# A nanobody against a strand edge of a putative pterin-4-alpha-carbinolamine dehydratase

The surface covered by this nanobody centred on the exposed edge of a β-strand, flanked by one face of a helix and several loops. It belonged to a putative pterin-4-alpha-carbinolamine dehydratase, and it offered backbone groups for hydrogen bonding beside a small hydrophobic patch with charged neighbours.

Target sequence: MTGLNNEKCEACRRDSPSVTEAEVAELKPQIPDWGLTDENGIPKLNRVFKFKDFQLAMDFTNRLGELAEEQGHHPRLITEWGRVQVTWWTHKIRNLHRNDFVMAAKSDQIFENIPQE

Starting nanobody: EVQLVESGGGLVQPGGSLRLSCAASGRILSTYGMAWYRQAPGKGRELVAGIVILGYTAYADSVKGRFTISRDNAKNTLYLQMNSLRPEDTAVYYCVAGNITIDDGGEITIGDIAYWGQGTLVTVSS

The predicted pose of the binder on its target:
Amino acid sequence: MTGLNNEKCEACRRDSPSVTEAEVAELKPQIPDWGLTDENGIPKLNRVFKFKDFQLAMDFTNRLGELAEEQGHHPRLITEWGRVQVTWWTHKIRNLHRNDFVMAAKSDQIFENIPQE
Amino acid sequence: EVQLVESGGGLVQPGGSLRLSCAASGRILSTYGMAWYRQAPGKGRELVAGIVILGYTAYADSVKGRFTISRDNAKNTLYLQMNSLRPEDTAVYYCVAGNITIDDGGEITIGDIAYWGQGTLVTVSS
Repeated sequence: MTGLNNEKCEACRRDSPSVTEAEVAELKPQIPDWGLTDENGIPKLNRVFKFKDFQLAMDFTNRLGELAEEQGHHPRLITEWGRVQVTWWTHKIRNLHRNDFVMAAKSDQIFENIPQE
Repeated sequence: EVQLVESGGGLVQPGGSLRLSCAASGRILSTYGMAWYRQAPGKGRELVAGIVILGYTAYADSVKGRFTISRDNAKNTLYLQMNSLRPEDTAVYYCVAGNITIDDGGEITIGDIAYWGQGTLVTVSS
């Protein structure tokens, strides 16, 4: 059971707490294919997904877009021929929230459901 | 103006231990990821350990299991605990602050380095 990918995003306010160090230690192993990057002091989750062509990259991008609209939480997407870079963070707190880990897990599930052949 | 100050270096026998400290000024520990570089005589600089803003850590293969990076945000101090020291660990050790990335393979990169320490010498010799 993959816990995070079944979880729904919570409403997040400007004063919502970011994840703690202890929470990251618990959550990061559940999304092992995601890196942690500090961009100008803002912690973010990042993963590059690889595909055989641009059409598959666009299909993945569009499915992620639908997910983002459903959950009310939106990533940075950079789509190129054969790859999509997905970056999650919570803009209004300029940090990571549990929602970002939830969305990373859901992103992985979408990727697993894309036919690669 | 000095923003990062290392201490704790010295001479130690193989198999021994040292703990390095890096006193940071201001809000450096809450603003940046932190890392330890080292530079052995006649060699280039090597990233040995890193910690992102939210506390996730990674290590170079050469030091895994022997070194531990940690920090105490209340004391505004970064640490490197070095155990089971070997002659090849001899180097000047630098504390750095910057934009740290730890990828899915545990590799550490630093995008922009905002601050460097002056370094502290560790010598491992009998």

Residues are numbered sequentially along each chain, without an antibody numbering scheme. All structures and effects described here came from a structural model and remain plausible but untested predictions.

In the starting complex, the binder's CDR3 loop ran along target residues L36 to D38, pairing backbone with backbone. CDR2 lay against the patch formed by target V24, L36, P43 and L96, and the binder's framework residue R71 made a salt bridge with target E21. Each mutant was built on the best design so far, called the working design, and compared with it. All substitutions were in the binder.

## 1. N99Y

N99 in CDR3 rested against target D38 and hydrogen-bonded to the backbone of target N40. For the N99Y mutant, the interface was predicted to bind far better, and it became the working design.

The tyrosine gave up the hydrogen bond but lay across target D38, N40 and G41, suggesting that a broad ring suited this turn. Further along CDR3, D104 left the like-charged target D33, met target R47 and hydrogen-bonded to the backbone of target V48, which may also have helped.

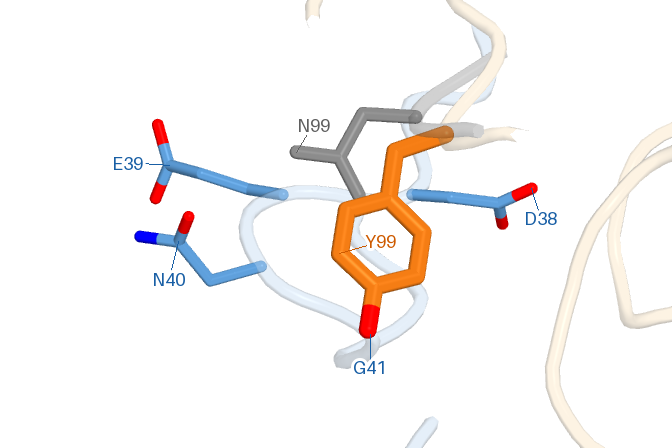
N99Y beside target D38, E39, N40 and G41, with the old side chain gray, the new one orange and target residues blue. Each close-up shows one of several predicted models, with close polar atoms joined by dashes; a bond that most other predictions lack is treated as absent in the text.

## 2. I100F

I100 in CDR3 held target D38 through a hydrogen bond between their backbones. In the model, the I100F mutant looked like a worse binder than the working design, and it was set aside.

The backbone bond survived, but the ring added no contact. Binder V52 lost touch with target L36, and binder D104 with target R47 and V48, so the larger side chain may have shifted both loops.

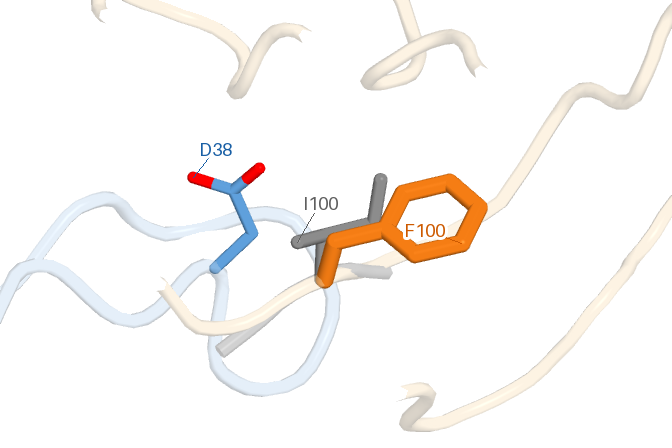
I100F with target D38.

## 3. V52R and I53K

In CDR2, V52 touched target L36 and D38, while I53 lay against target D38, G41 and P43 and hydrogen-bonded to D38 through its own backbone. When V52R and I53K were introduced, predicted binding was greatly weakened, and neither was kept.

The model found no reliable placement for this mutant. Long, charged side chains probably fitted poorly in these close quarters, even beside an aspartate, although their separate effects were unknown.

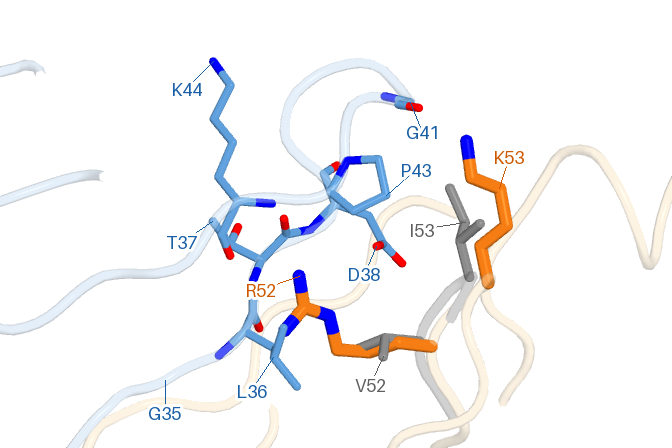
V52R and I53K laid onto the earlier design's pose, near target L36, D38, G41 and P43.

## 4. G55N

G55 in CDR2 only grazed target E21. The G55N substitution was predicted to disfavor binding strongly, and glycine was retained.

No dependable bound structure emerged, and so faint an original contact did not explain the loss. Glycine can adopt backbone angles that are costly for most residues, so the loop may have needed that freedom or lacked room for a side chain.

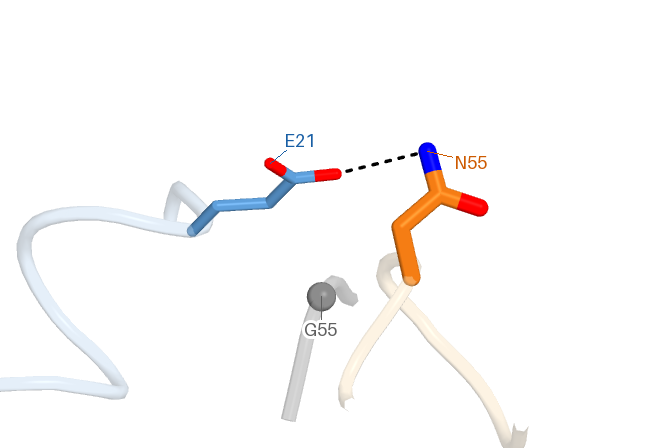
G55N with target E21.

## 5. V52K and I100Y

Binder V52 sat against target L36 and D38, and binder I100 paired with the backbone of D38. When V52K and I100Y were modelled together, the complex was greatly destabilized, and the pair was dropped.

The mutant's position on the target was uncertain. Both changes echoed earlier unfavorable mutants, with a positive charge at 52 and a ring at 100, and either or both could have been responsible.

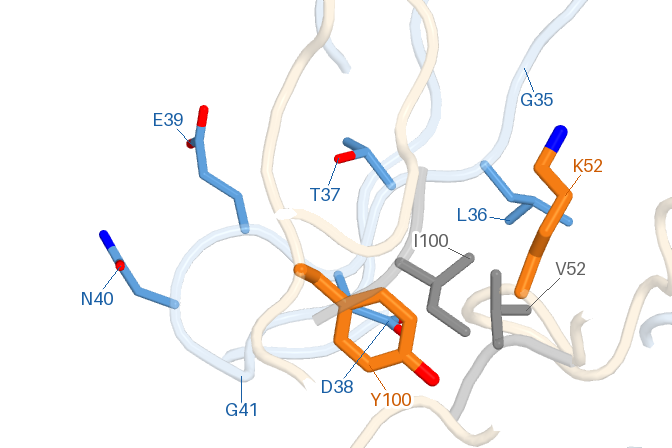
V52K and I100Y laid onto the earlier design's pose, along target G35 to G41.

## 6. L54F and Y56G

L54 in CDR2 nestled among target V24, P43 and L96, while binder Y56 covered target V24, K28 and L36. For the mutant carrying L54F and Y56G, the computed interface bound far worse, so the working design stood.

New contacts could not be assigned with confidence. Phenylalanine may have crowded the leucine's site, or glycine may have uncovered L36 and loosened the loop.

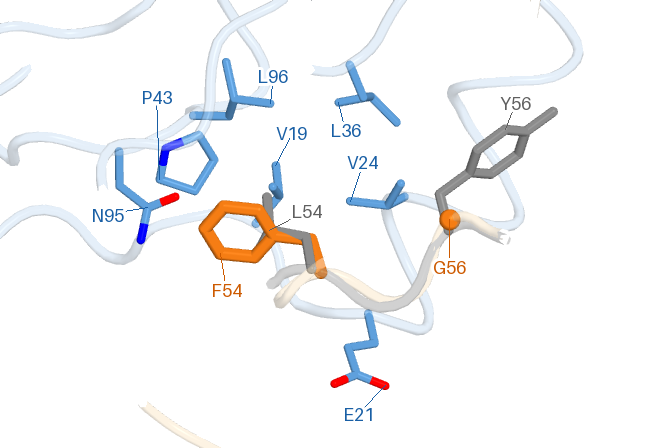
L54F and Y56G laid onto the earlier design's pose, near target V24, L36, P43 and L96.

## 7. I102A

I102 in CDR3 shared a backbone hydrogen bond with target L36. The I102A mutant looked like a far worse binder in the prediction and was not carried forward.

Alanine preserved that bond, but binder D104 lost its contacts with target R47 and V48. Isoleucine's β-branched side chain favors an extended backbone, so it may have helped to hold this stretch in shape.

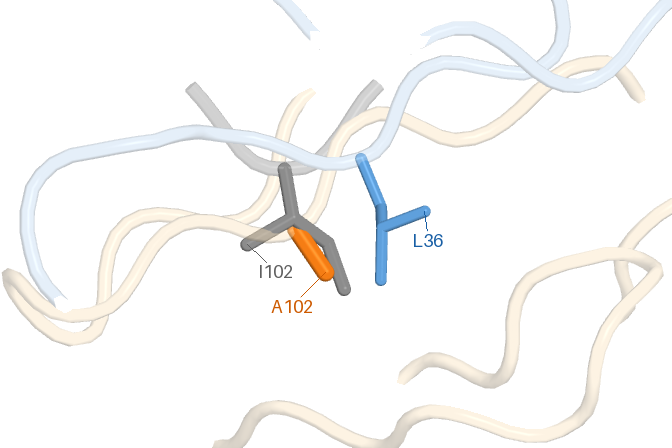
I102A with target L36.

## 8. I102Y

The same isoleucine, paired with the backbone of target L36, was next exchanged for an aromatic residue. When I102Y was introduced, modelled binding was greatly weakened, and isoleucine stayed.

Tyrosine kept the backbone bond and reached target K28, while binder V52 lost contact with target D38. These changes hardly explained so large an effect. With both a smaller and a larger residue disfavored, the position seemed to depend on isoleucine's shape.

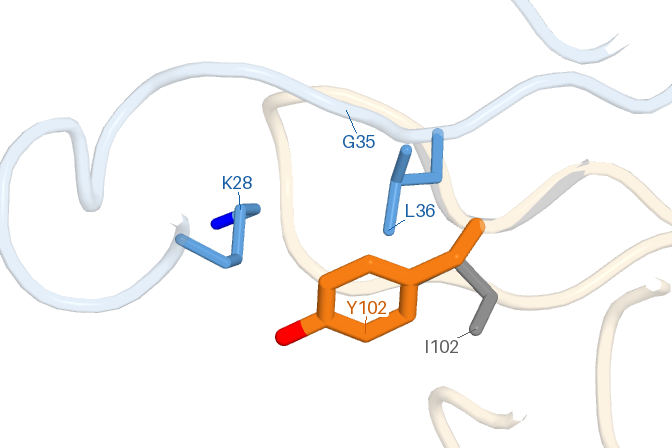
I102Y with target K28, G35 and L36.

## 9. I53Y

I53 in CDR2 fitted against target D38, G41 and P43, with its backbone hydrogen-bonded to D38. I53Y was computed to disfavor binding strongly and was discarded.

The model could not settle on a bound arrangement. The tyrosine was probably too bulky for the space beside target G41 and P43, where any displacement would also have strained the hydrogen bond.

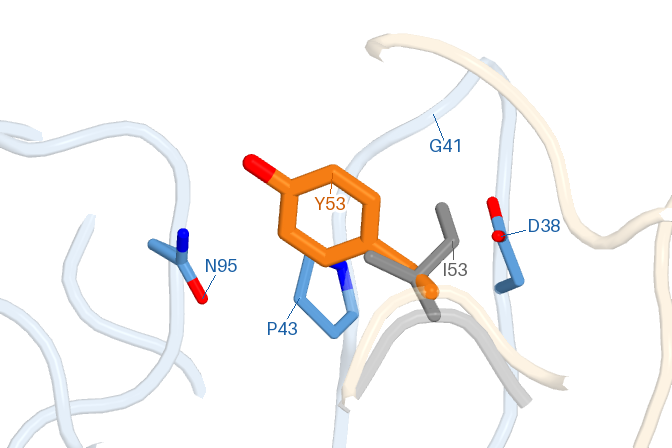
I53Y with target D38, G41, P43 and N95.

## 10. I108V and I110V

I108 and I110 lay later in CDR3 and made no lasting contact with the target. When I108V and I110V were modelled, the complex was stabilized, and both joined N99Y in the working design.

Neither valine made steady contact either, so the interface offered no explanation. Trimming a carbon from each side chain may have helped the loop settle, but the gain could be credited only to the pair.

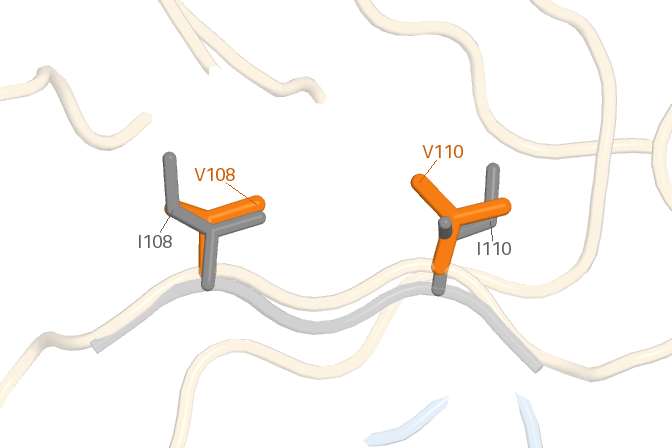
I108V and I110V, with no target residue close enough to be drawn.

## 11. Y99N and D104G

In CDR3, Y99 covered target D38, N40 and G41, while D104 touched target R47 and hydrogen-bonded to the backbone of target V48. With Y99N and D104G together, the interface was predicted to bind about as well as before, and the working design was unchanged.

The restored asparagine touched target D38 and E39 and hydrogen-bonded to target N40. The glycine merely brushed target P32 to G35. Since tyrosine had outperformed asparagine in mutant 1, a loss at 99 may have been offset by a gain at 104.

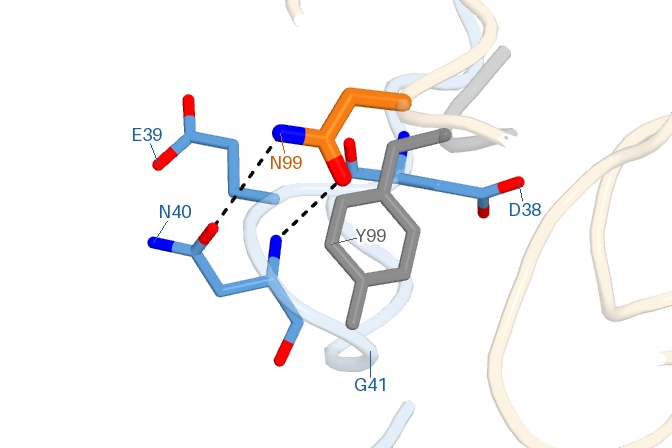
Y99N with target D38, E39, N40 and G41.

## 12. G33S and L54F

The binder's G33, in CDR1, lay just within reach of target D38, and its L54 occupied the patch of target V24, P43 and L96. The mutant combining G33S and L54F looked like a far worse binder in the model and was set aside.

It had no well-defined bound position. Both mutants containing L54F had fared badly, which pointed to crowding by the ring. That substitution was never made alone, however, and serine could also have been obstructive.

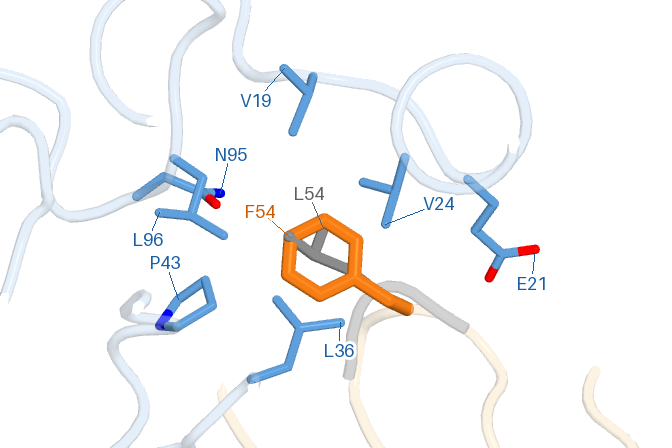
L54F among target V24, L36, P43 and L96.

## 13. V52L and Y56F

In the current working design, V52 touched target D38, and Y56 lay over target V24, K28 and L36. When V52L and Y56F were introduced into CDR2, predicted binding fell sharply, and neither was kept.

Although both changes were chemically conservative, no trustworthy complex resulted. Every mutant that lengthened residue 52 had been unfavorable, consistent with a tight space there. Each carried a second substitution, though, and here the loss of the tyrosine hydroxyl could have mattered.

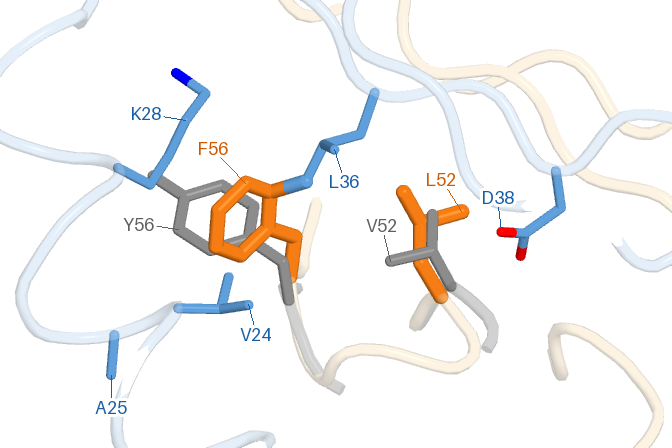
V52L and Y56F with target V24, K28, L36 and D38.

## 14. Y56V and D103S

Y56 in CDR2 spanned target V24, K28 and L36, whereas D103 in CDR3 scarcely reached target G35. Together, Y56V and D103S had a roughly neutral influence on computed binding and were not adopted.

Valine retained only the contact with L36, and serine remained at the fringe of G35. Unless the substitutions offset one another, the tyrosine's reach to the target helix was dispensable, and a smaller hydrophobic group against L36 could serve.

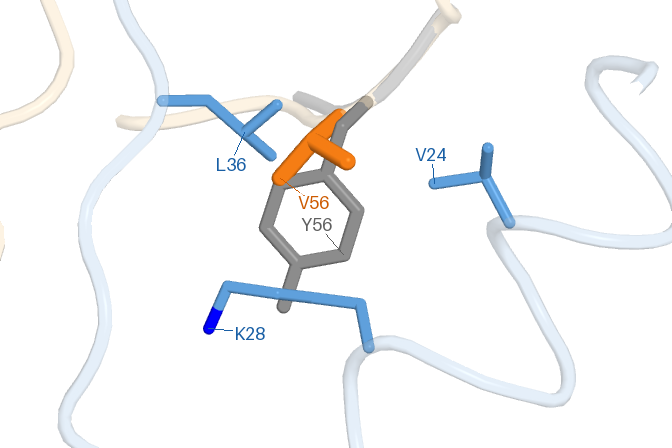
Y56V with target V24, K28 and L36.

## 15. Y99Q

The ring of binder Y99 lay across target D38, N40 and G41. When Y99Q was modelled, the complex was strongly destabilized, so tyrosine remained.

Glutamine made only glancing contact with target D38, E39 and N40. It apparently supplied neither the flat surface of tyrosine nor the hydrogen bonding available to the shorter asparagine.

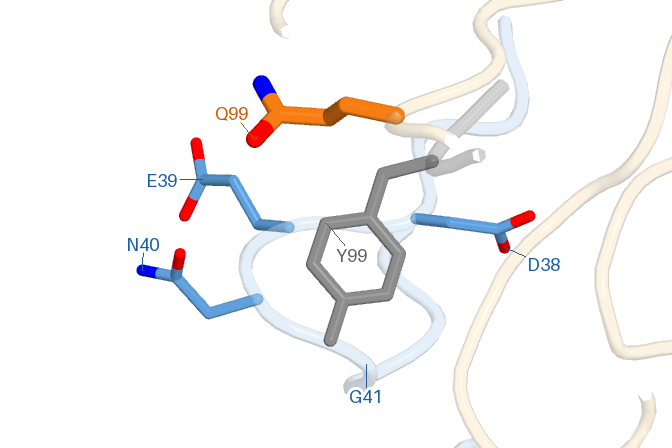
Y99Q with target D38, E39, N40 and G41.

## 16. D103N

D103 in CDR3 made only marginal contact with target G35. For the D103N mutant, the interface was predicted to bind essentially no differently, and aspartate was left in place.

Asparagine skimmed G35 in the same way. Together with the serine in mutant 14, this suggested that the negative charge at 103 contributed little.

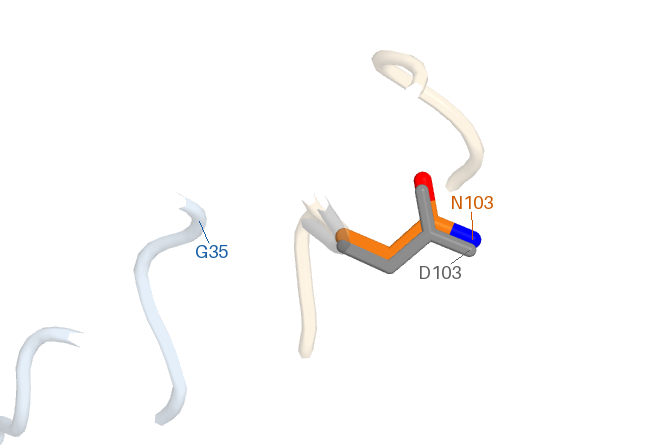
D103N with target G35.

## 17. D104G

D104 in CDR3 leaned on target R47 and hydrogen-bonded to the backbone of target V48. With D104G alone, the modelled mutant looked like a better binder, and it became the working design.

Glycine surrendered those contacts and lightly touched target P32, D33, W34 and G35. It may have eased a turn in the loop or removed an unfavorable charge near D33. This design differed from mutant 11 only at position 99, which again supported tyrosine over asparagine.

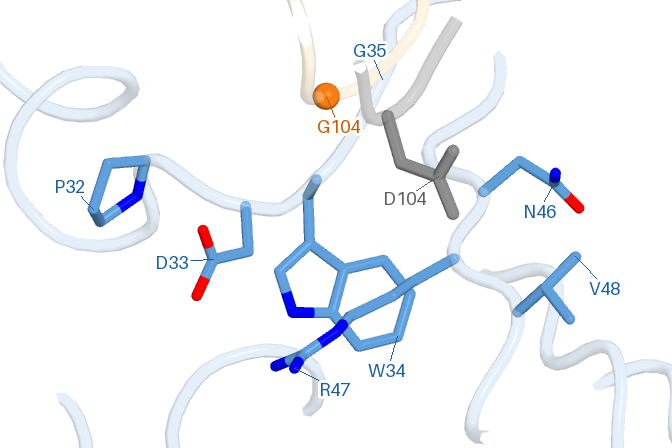
D104G with target P32 to G35, R47 and V48.

## 18. I100L

I100 in CDR3 was joined to target D38 by a backbone hydrogen bond. When I100L was introduced, predicted binding was left essentially unchanged, and isoleucine was retained.

Leucine made the same bond. As the contact ran through the backbone, an aliphatic side chain of equal size seemed acceptable where the larger phenylalanine had been disfavored.

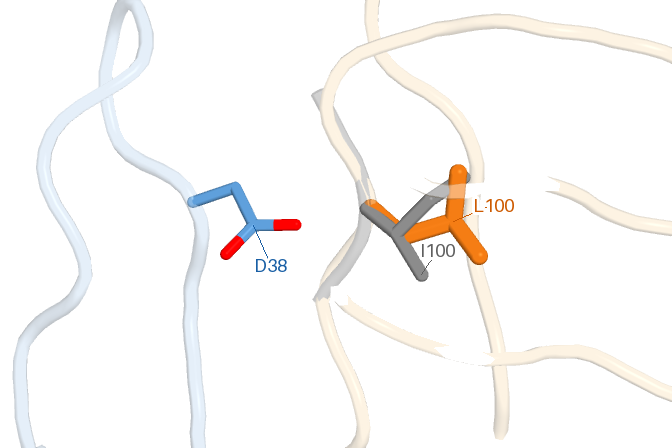
I100L with target D38.

## The resulting design

The best design overall was mutant 17, which carried N99Y, D104G, I108V and I110V. It was predicted to bind far better than the starting nanobody, and its interface was modelled with confidence.

Final sequence: EVQLVESGGGLVQPGGSLRLSCAASGRILSTYGMAWYRQAPGKGRELVAGIVILGYTAYADSVKGRFTISRDNAKNTLYLQMNSLRPEDTAVYYCVAGYITIDGGGEVTVGDIAYWGQGTLVTVSS

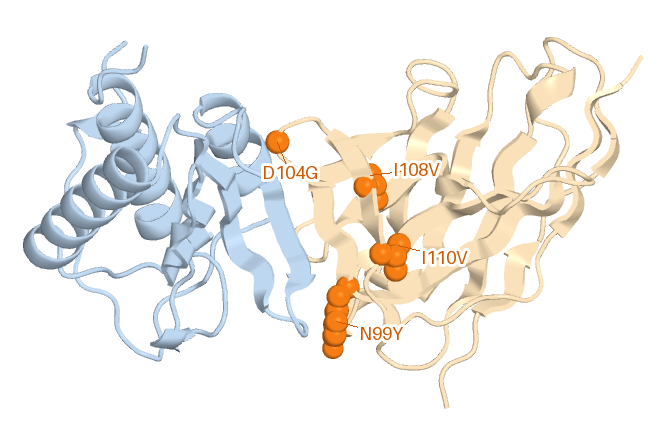
The whole final complex, with the target pale blue, the binder pale orange and the side chains that differ from the start as orange spheres.

## What this target wants from a binder

The predictions favored a CDR3 paired with the target's strand edge, with the backbones of binder I100 and I102 bonded to target D38 and L36, and binder T101 hydrogen-bonded to target T37. Side chains mattered even where the contact was through the backbone: isoleucine was preferred to alanine or tyrosine at 102, and isoleucine or leucine to phenylalanine at 100. At the ends of this segment, the model favored tyrosine at 99, across the target's D38 to G41 turn, and glycine at 104. Position 103 tolerated small polar residues, and valines at 108 and 110 helped as a pair without steady target contact.

In CDR2, the predictions favored compact aliphatic side chains, with V52 and I53 beside target D38 and L54 among target V24, P43 and L96. These were best followed by glycine at 55 and a hydrophobic contact from 56 to target L36, supplied by tyrosine or apparently by valine. The salt bridge from binder R71 to target E21 was present in the final design, although R71, like T101, was never varied.

The changes to avoid, according to the model, included tyrosine at binder position 53, asparagine at 55 and glutamine at 99. On the less certain evidence of paired substitutions, it also disfavored positive charge at 52 or 53 and added bulk at 52 or 54.